User: The target is a peptidoglycan-binding domain-containing protein from Streptomyces.

Target sequence: MPGEGEEEAVTLSLGSSGPEVRELQRRLEAVWAYHGRINGRFDEEVQEAVARYQSWRYVQDDPEGVYGPTTRRLLEENTPEV

Starting antibody Fv, with VH and VL each numbered sequentially: VH: QVQLQESGPGLVKPSETLSLTCTVSGFLLGYDRFHWVRQAPGKGLEWLGVINLSGRTAYNTPFTSRLTISVDTSKNQFSLKLSSVTAADTAVYYCARQPSSSEMHWGQGTLVTVSS VL: EIVLTQSPDFQSVTPKEKVTITCRASQSVYKYLHWYQQKPDQSPKLLIKHASTLASGIPSRFSGSGSGTDFTLTINSLEAEDAATYYCQQDFPLPYTFGQGTKLEIK

The predicted pose of the binder on its target:
């Protein structure tokens, strides 16, 4: 089944929406980076939270405020119970 | 408008537990966060900790062994317990509500004196 | 823990003058630095959020600038009612911290 692995995970950014954004919001809340609604909308508040987390973890591979492969891996490792 | 009111005993004996309640008037939002901050007489502000409506907490490092913050959403209340108090814990205690990444709304504060 | 150091600790100022207060963070807090005003026997009041954004209802004579480690609060044309203690506060990482405060008095 193509697209089943984590290699196929979609990069999320400003304007993204859906269940993967809700999961992102929950993970960012779990690390105290995000404090808004869990509504599945990647708005400026989510973008700021991603950037904040990237700064905490010294992420440089993904663009600032963009939930890319490096940021996703680190956040998922940090939030295994989400 | 949302208002916050701290309540609890104004005098606590050394080695006992300081216990305060913050009552919130108005609607709570699912992403609200609630803080406790204190200010010793003549001193600056000291952040103690935060709780969200799901009950998740984070505490300032010196207080992790003595501080418990809890929430009761059915009563619109959140509480602070600080165990094993000394005179150094004498302060005005403030509760504050932060409804998102926006500004905090503060209670009026309540003085707690730790004295024999 | 991020330490915020304000300067000066105290300043006696004349009405209508410009006042500058600084806050230096021990590590970068990016834009996550806020300014509060506290008058005697009152709760802190937010003036500036995210380094430079004026909070709702705050007079335009207040402004903030800076990012990273160096931040400034400016009061243009001081009013008598601005006599208060001012605190910077960061909410970048936990634990959140406050500066030690800057007390302004009117000459």
């Amino acid at each position: 089944m193509p697209g089943e692995g984590e290699e196929e995970a979609v990069t999320l950014s400003l304007g993204s929406s859906g269940p993967e954004v809700r999961e992102l919001q929950r993970r960012l809340e779990a690390v105290w980076a995000y404090h808004g609604r869990i509504n599945g909308r990647f708005d400026e508040e989510v973008q700021e939270a991603v950037a904040r987390y990237q700064s905490w973890r010294y992420v440089q591979d993904d663009p600032e405020g963009v939930y890319g492969p490096t940021t996703r891996r680190l956040l998922e490792e940090n939030t295994p119970e989400v | 408008q949302v208002q916050l009111q701290e309540s609890g005993p104004g005098l606590v004996k050394p080695s006992e537990t300081l216990s305060l309640t913050c009552t919130v008037s108005g609607f709570l939002l699912g992403y609200d966060r609630f803080h406790w901050v204190r200010q010793a007489p003549g001193k600056g502000l000291e952040w103690l900790g935060v709780i969200n409506l799901s009950g998740r907490t984070a505490y300032n490092t010196p207080f992790t062994s003595r501080l418990t913050i809890s929430v009761d959403t059915s009563k619109n209340q959140f509480s602070l317990k600080l165990s094993s108090v000394t005179a150094a814990d004498t302060a005005v205690y403030y509760c504050a509500r932060q409804p998102s990444s926006s500004e905090m709304h503060w209670g009026q504060g309540t003085l707690v004196t730790v004295s024999s | 823990e991020i330490v915020l150091t304000q300067s000066p600790d105290f300043q006696s100022v004349t009405p209508k003058e410009k006042v500058t207060i600084t806050c230096r963070a021990s590590q970068s807090v990016y834009k996550y630095l806020h300014w509060y005003q506290q008058k005697p026997d009152q709760s802190p009041k937010l003036l500036i959020k995210h380094a430079s954004t004026l909070a709702s209802g705050i007079p335009s004579r207040f402004s903030g600038s800076g990012s990273g480690t160096d931040f400034t609060l400016t009061i243009n044309s001081l009013e008598a009612e601005d006599a208060a203690t001012y605190y910077c506060q960061q909410d970048f990482p936990l634990p959140y911290t406050f500066g030690q405060g800057t007390k302004l008095e009117i000459k």

All structures and binding outcomes here are computed predictions, not measurements.

What does VH R33T do?

Advisor: It is predicted to improve binding and becomes the running best. In CDR-H1, Arg33 lies against target Trp32 and His35 and hydrogen bonds to the histidine. Thr33 keeps only the packing on His35. Meanwhile VL Tyr30 gains a hydrogen bond to target Glu64, and VL Phe92 trades target Ser55 for Trp32, so the shorter side chain may let the Fv settle differently.

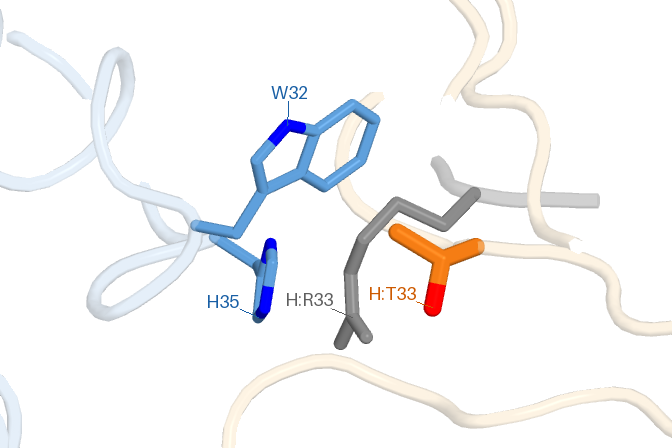
VH R33T beside target Trp32 and His35, with the old side chain gray, the new one orange and target residues blue. The close-ups each come from a single predicted structure, whose polar contacts are dashed; the text goes by what most predictions agree on, which may be fewer bonds.

User: How does VH Q98E fare?

Advisor: Predicted affinity is far lower. Gln98 in CDR-H3 has no stable contact with the target, and the mutant cannot be placed reliably, so contacts do not explain the loss.

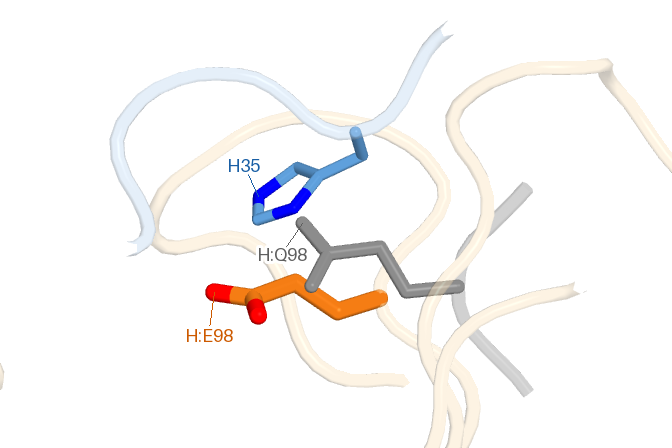
VH Q98E with target His35.

User: And VH V50L?

Advisor: It is predicted to destabilize the complex severely. Val50 in CDR-H2 rests against target Trp32, and with leucine no dependable binding arrangement emerges. The space beside the indole ring may be too tight for a longer side chain.

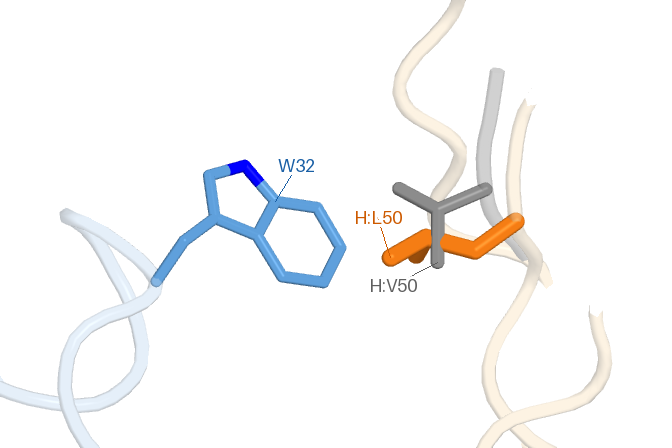
VH V50L beside target Trp32.

User: What about VH S100L with VH S101I?

Advisor: This mutant is predicted to bind much more weakly, and its pose is uncertain. Both CDR-H3 serines hydrogen bond to target Glu45 in the running best. Leucine and isoleucine have no hydroxyl to offer the carboxylate, a likely cause, though their separate effects are unknown.

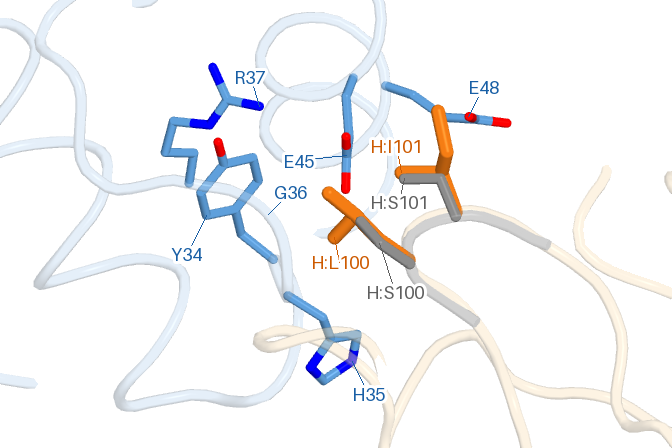
VH S100L and S101I laid onto the earlier pose, with target residues including His35, Glu45 and Glu48.

User: What happens with VL Y32L?

Advisor: It is predicted to impair binding greatly. Tyr32 in CDR-L1 hydrogen bonds to the backbone of target Glu48 and packs against that residue and Arg52. Leu32 meets target Arg57 instead, in a shifted pose where VH Tyr31 and Thr33 lose the target's His35 to Arg37 loop. The tyrosine's ring and hydroxyl probably help orient the Fv.

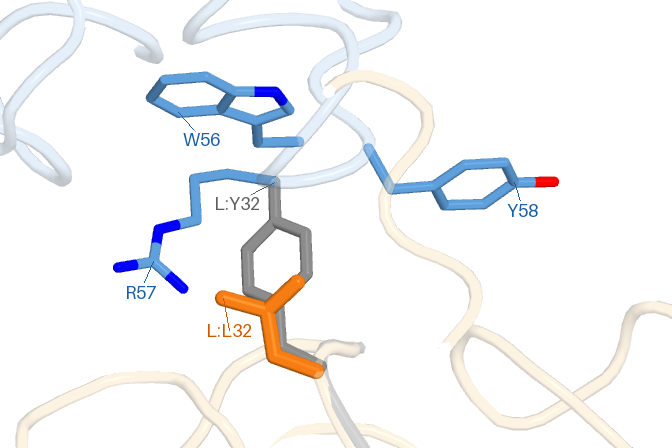
VL Y32L with target Trp56, Arg57 and Tyr58, the old binder laid onto the new pose.

User: And VH R56K together with VL P93S?

Advisor: Predicted affinity is about the same, and neither mutation is kept. Arg56 in CDR-H2 hydrogen bonds to the backbone of target Glu29 and Ala30 and lies against Ala30 and Trp32. Lysine, also long and positive, keeps all but the Glu29 bond. In CDR-L3, Ser93 touches target Trp56 as proline does. Elsewhere, one salt bridge forms and another breaks, perhaps balancing out.

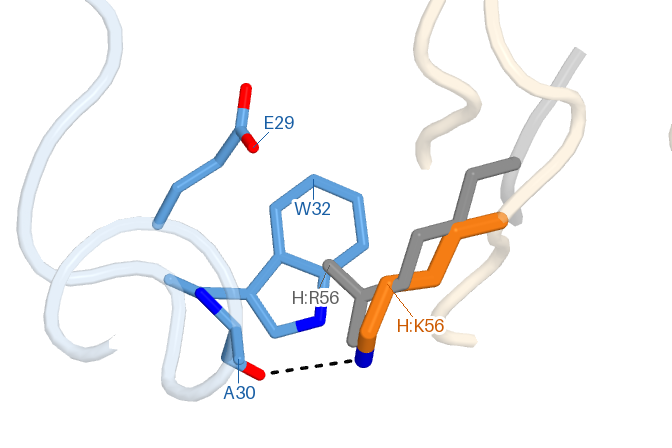
VH R56K beside target Glu29, Ala30 and Trp32.

User: What about VH R56S with VL H50N?

Advisor: The pair is far inferior by the score and has no trustworthy pose. Serine is probably too short to reach the target backbone as VH Arg56 does. His50 in CDR-L2 only grazes target Glu48 and Arg52, but its replacement may also contribute.

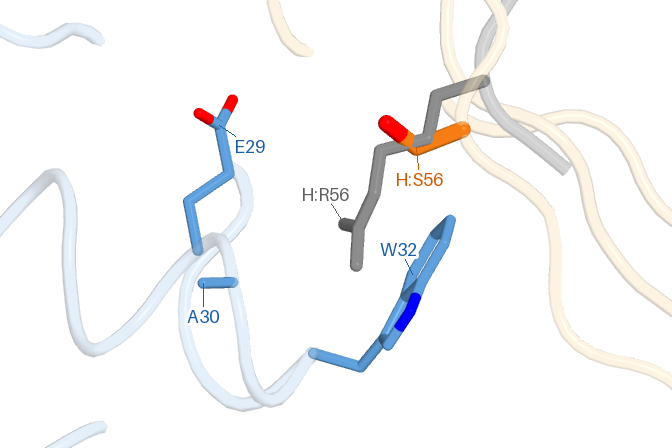
VH R56S with target Glu29, Ala30 and Trp32.

User: What does VL P93A do?

Advisor: It is predicted to stabilize the complex and joins VH R33T in the running best. Ala93 keeps proline's contact with target Trp56. VL Lys31 gains a salt bridge and VL Tyr32 a hydrogen bond to target Glu48, and VH Asn52 reaches target Trp32. In exchange, VL Tyr30 loses target Glu64 and VL Asp91 its salt bridge to target Arg52. Removing the proline ring may let CDR-L3 adjust.

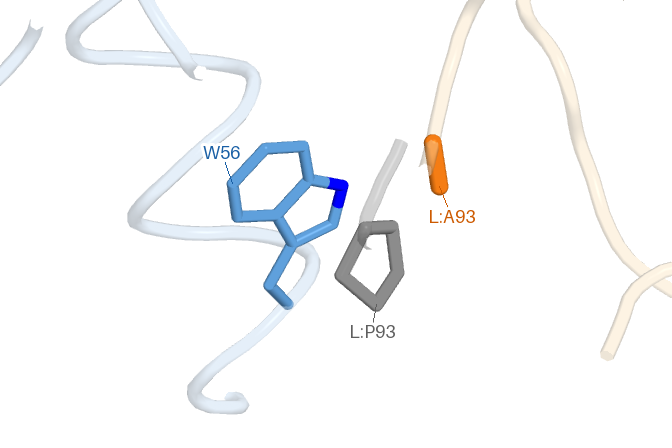
VL P93A beside target Trp56.

User: And VL L94V?

Advisor: The mutant is predicted to bind more weakly. Either residue at this CDR-L3 position contacts target Trp32, but the shorter valine may cover the ring less well. A new hydrogen bond from VL Tyr30 to target Ser55 apparently does not compensate.

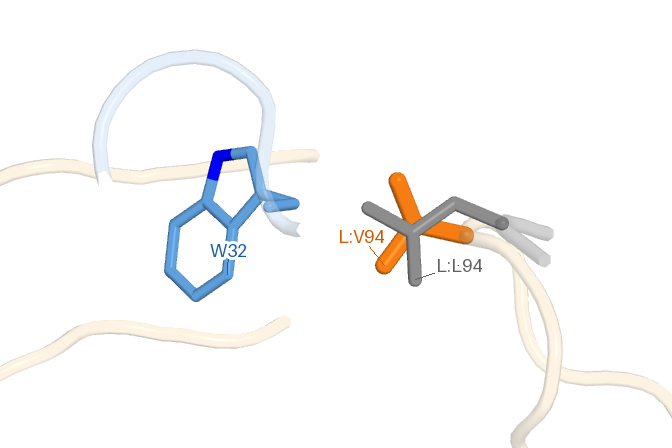
VL L94V beside target Trp32.

User: How about VH Y31H with VL A93P?

Advisor: Predicted affinity is lower. VH His31 keeps the tyrosine's packing on target Gly36 and Arg37 and adds a hydrogen bond to target Glu29. VL Pro93 still meets target Trp56, but VL Phe92 loses its backbone hydrogen bond to target Arg52. Restoring proline undoes a favorable mutation, so histidine need not be responsible.

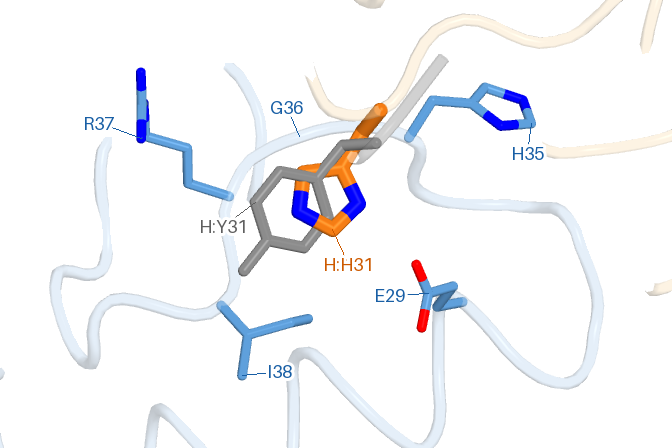
VH Y31H with target Glu29 and His35 through Ile38.

User: What does VH Q98E do now that VL Ala93 is present?

Advisor: Again it is predicted to impair binding greatly. Neither residue holds a lasting target contact, but VH Ser101 loses its hydrogen bond to target Glu45, and VH Asn52 leaves target Trp32. An added negative charge may disturb CDR-H3 or be repelled by the target's glutamates.

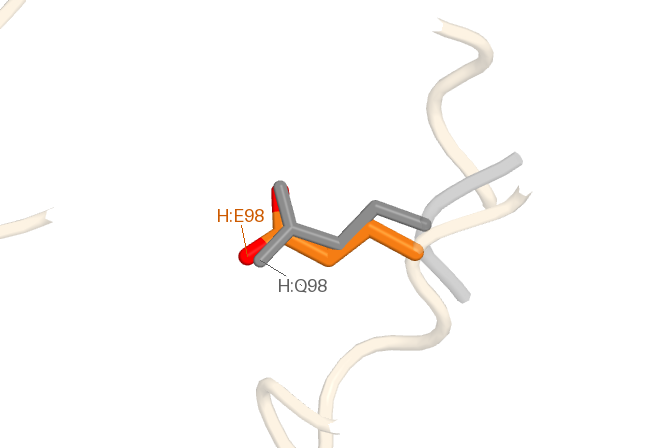
VH Q98E, with no target residue near enough to draw.

User: And VH Y31M with VL Y32Q?

Advisor: This mutant is predicted to bind far more weakly. VH Met31 keeps target Gly36 and Arg37 and adds His35. VL Gln32, however, loses the tyrosine's hydrogen bond to target Glu48 and hardly reaches Arg52, and the VL Lys31 salt bridge disappears. Given VL Y32L, losing that tyrosine is the likelier cause.

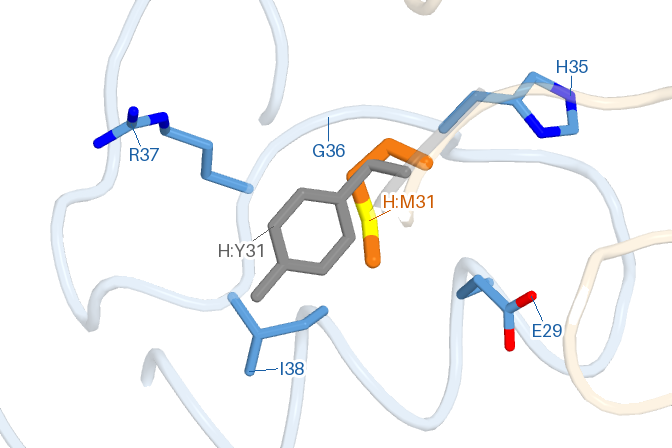
VH Y31M with target Glu29 and His35 through Ile38.

User: What about VH Y31H with VH R56F?

Advisor: Together they are predicted to destabilize the complex strongly. The pose changes, and VH His31 leaves target Gly36 and Arg37 for Glu29. VH Phe56 lies against target Trp32 and Arg57 but cannot donate arginine's hydrogen bonds. The links from VH Ser101 to target Glu45 and VL Lys31 to target Glu48 also break.

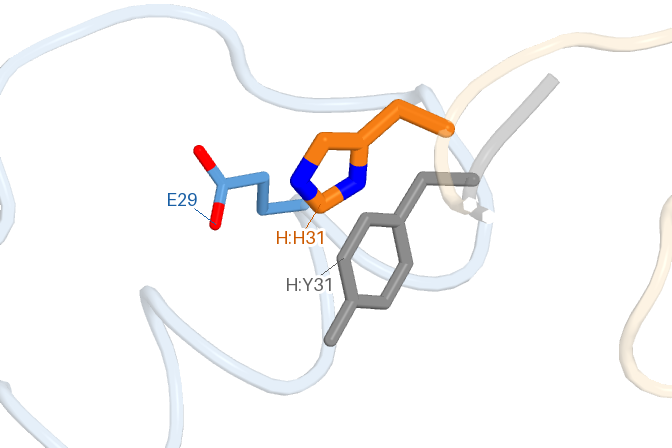
VH Y31H with target Glu29, the old binder laid onto the new pose.

User: And VH R56E alone?

Advisor: Predicted affinity is much lower, and the pose is unresolved. Arginine donates hydrogen bonds to the backbone of target Glu29 and Ala30, whose carbonyl oxygens would probably repel a carboxylate.

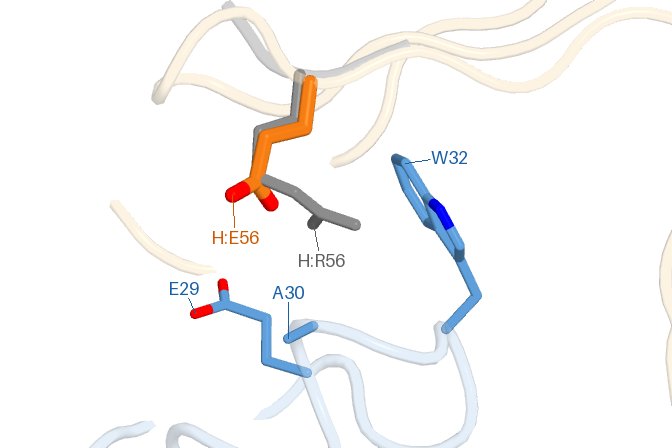
VH R56E laid onto the earlier pose, with target Glu29, Ala30 and Trp32.

User: How does VL Y30I fare?

Advisor: Predicted binding is essentially unchanged, so the running best stays. Tyr30 in CDR-L1 rests on target Ser55, which isoleucine only brushes, suggesting that this contact contributes little.

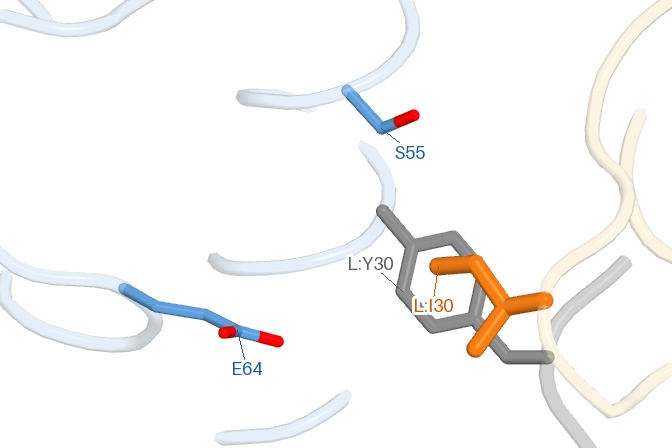
VL Y30I with target Ser55 and Glu64.

User: What about VL D91A with VL F92Y?

Advisor: The pair is inferior by the score. In CDR-L3, residue 91 scarcely meets target Arg52 either way. Tyr92 keeps phenylalanine's packing on target Arg52 and Trp56 and gains a hydrogen bond to Ser55, but loses the backbone bond to Arg52. That trade or the missing aspartate could be the cost.

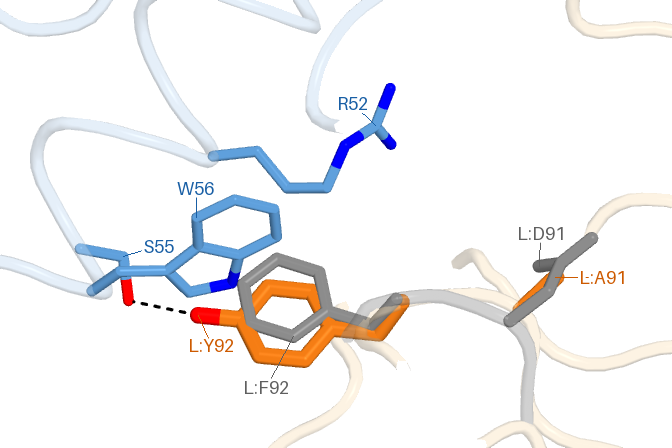
VL D91A and F92Y with target Arg52, Ser55 and Trp56.

User: And VL A93F?

Advisor: It is predicted to impair binding severely. Phe93 contacts target Trp56 as alanine does, but neighboring VL Phe92 loses that tryptophan. The added ring probably crowds it out.

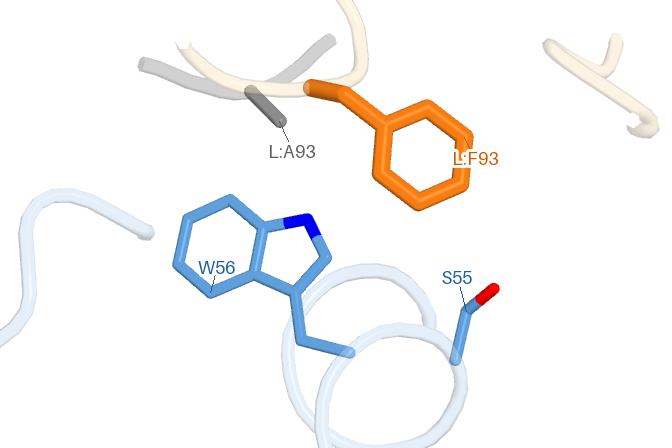
VL A93F beside target Ser55 and Trp56.

User: What about VH G30D with VH Y31T?

Advisor: This mutant is predicted to bind more tightly and becomes the running best. In CDR-H1, neither Gly30 nor Asp30 makes a persistent target contact. Thr31 keeps target Gly36 and Arg37 and adds His35. A compact side chain may suit this loop, or aspartate may act indirectly; neither mutation is tested alone.

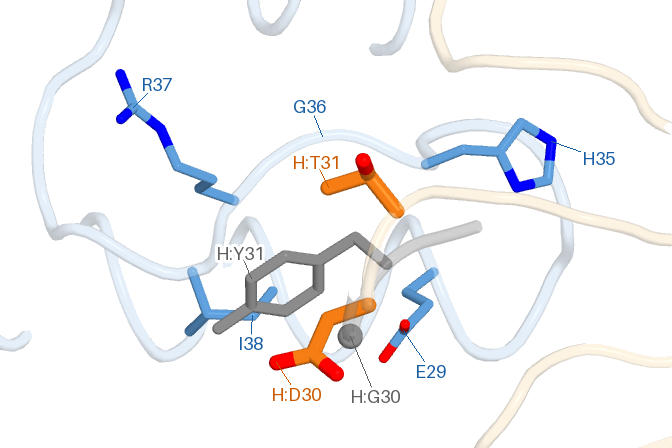
VH G30D and Y31T with target Glu29 and His35 through Ile38.

User: Which design is best overall, and what does this target want from a binder?

Advisor: The best carries VH G30D, Y31T and R33T with VL P93A. Its predicted affinity is far higher than that of the start, and its interface is modelled with confidence.

Its sequence: VH: QVQLQESGPGLVKPSETLSLTCTVSGFLLDTDTFHWVRQAPGKGLEWLGVINLSGRTAYNTPFTSRLTISVDTSKNQFSLKLSSVTAADTAVYYCARQPSSSEMHWGQGTLVTVSS VL: EIVLTQSPDFQSVTPKEKVTITCRASQSVYKYLHWYQQKPDQSPKLLIKHASTLASGIPSRFSGSGSGTDFTLTINSLEAEDAATYYCQQDFALPYTFGQGTKLEIK

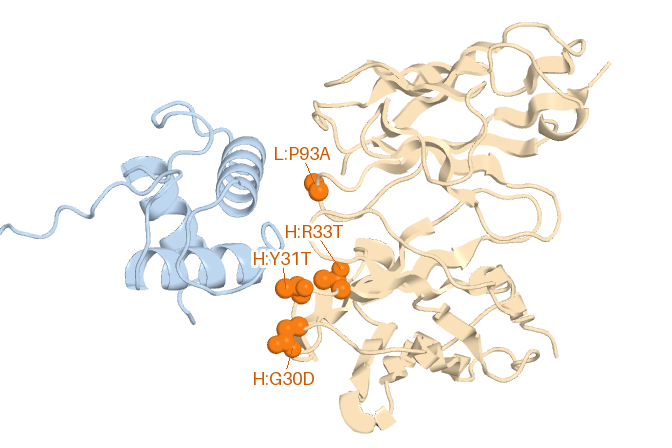
The whole final complex, target pale blue and binder pale orange, with side chains that differ from the start as orange spheres.

The predictions favor closely fitted hydrophobic residues around target Trp32: VH Val50, VH Ala58 and VL Leu94. Beside them, VH 56 suits a long, positive hydrogen bond donor, arginine or probably lysine. Target Glu45 pairs with the small hydroxyl side chains of VH Ser100 and Ser101. Along the target helix bearing Glu48, Arg52 and Trp56, VL Lys31 supplies a positive charge, and VL Tyr32 and Phe92 supply aromatic packing and hydrogen bonds.

Small residues are favored elsewhere: alanine at VL 93, threonine at VH 33 and, together with VH Asp30, threonine at VH 31. VL 30 tolerates isoleucine. The predictions argue against glutamate at VH 56 or 98, extra bulk at VH 50 or VL 93, shortening VL Leu94, making both CDR-H3 contact serines hydrophobic, and replacing VL Tyr32.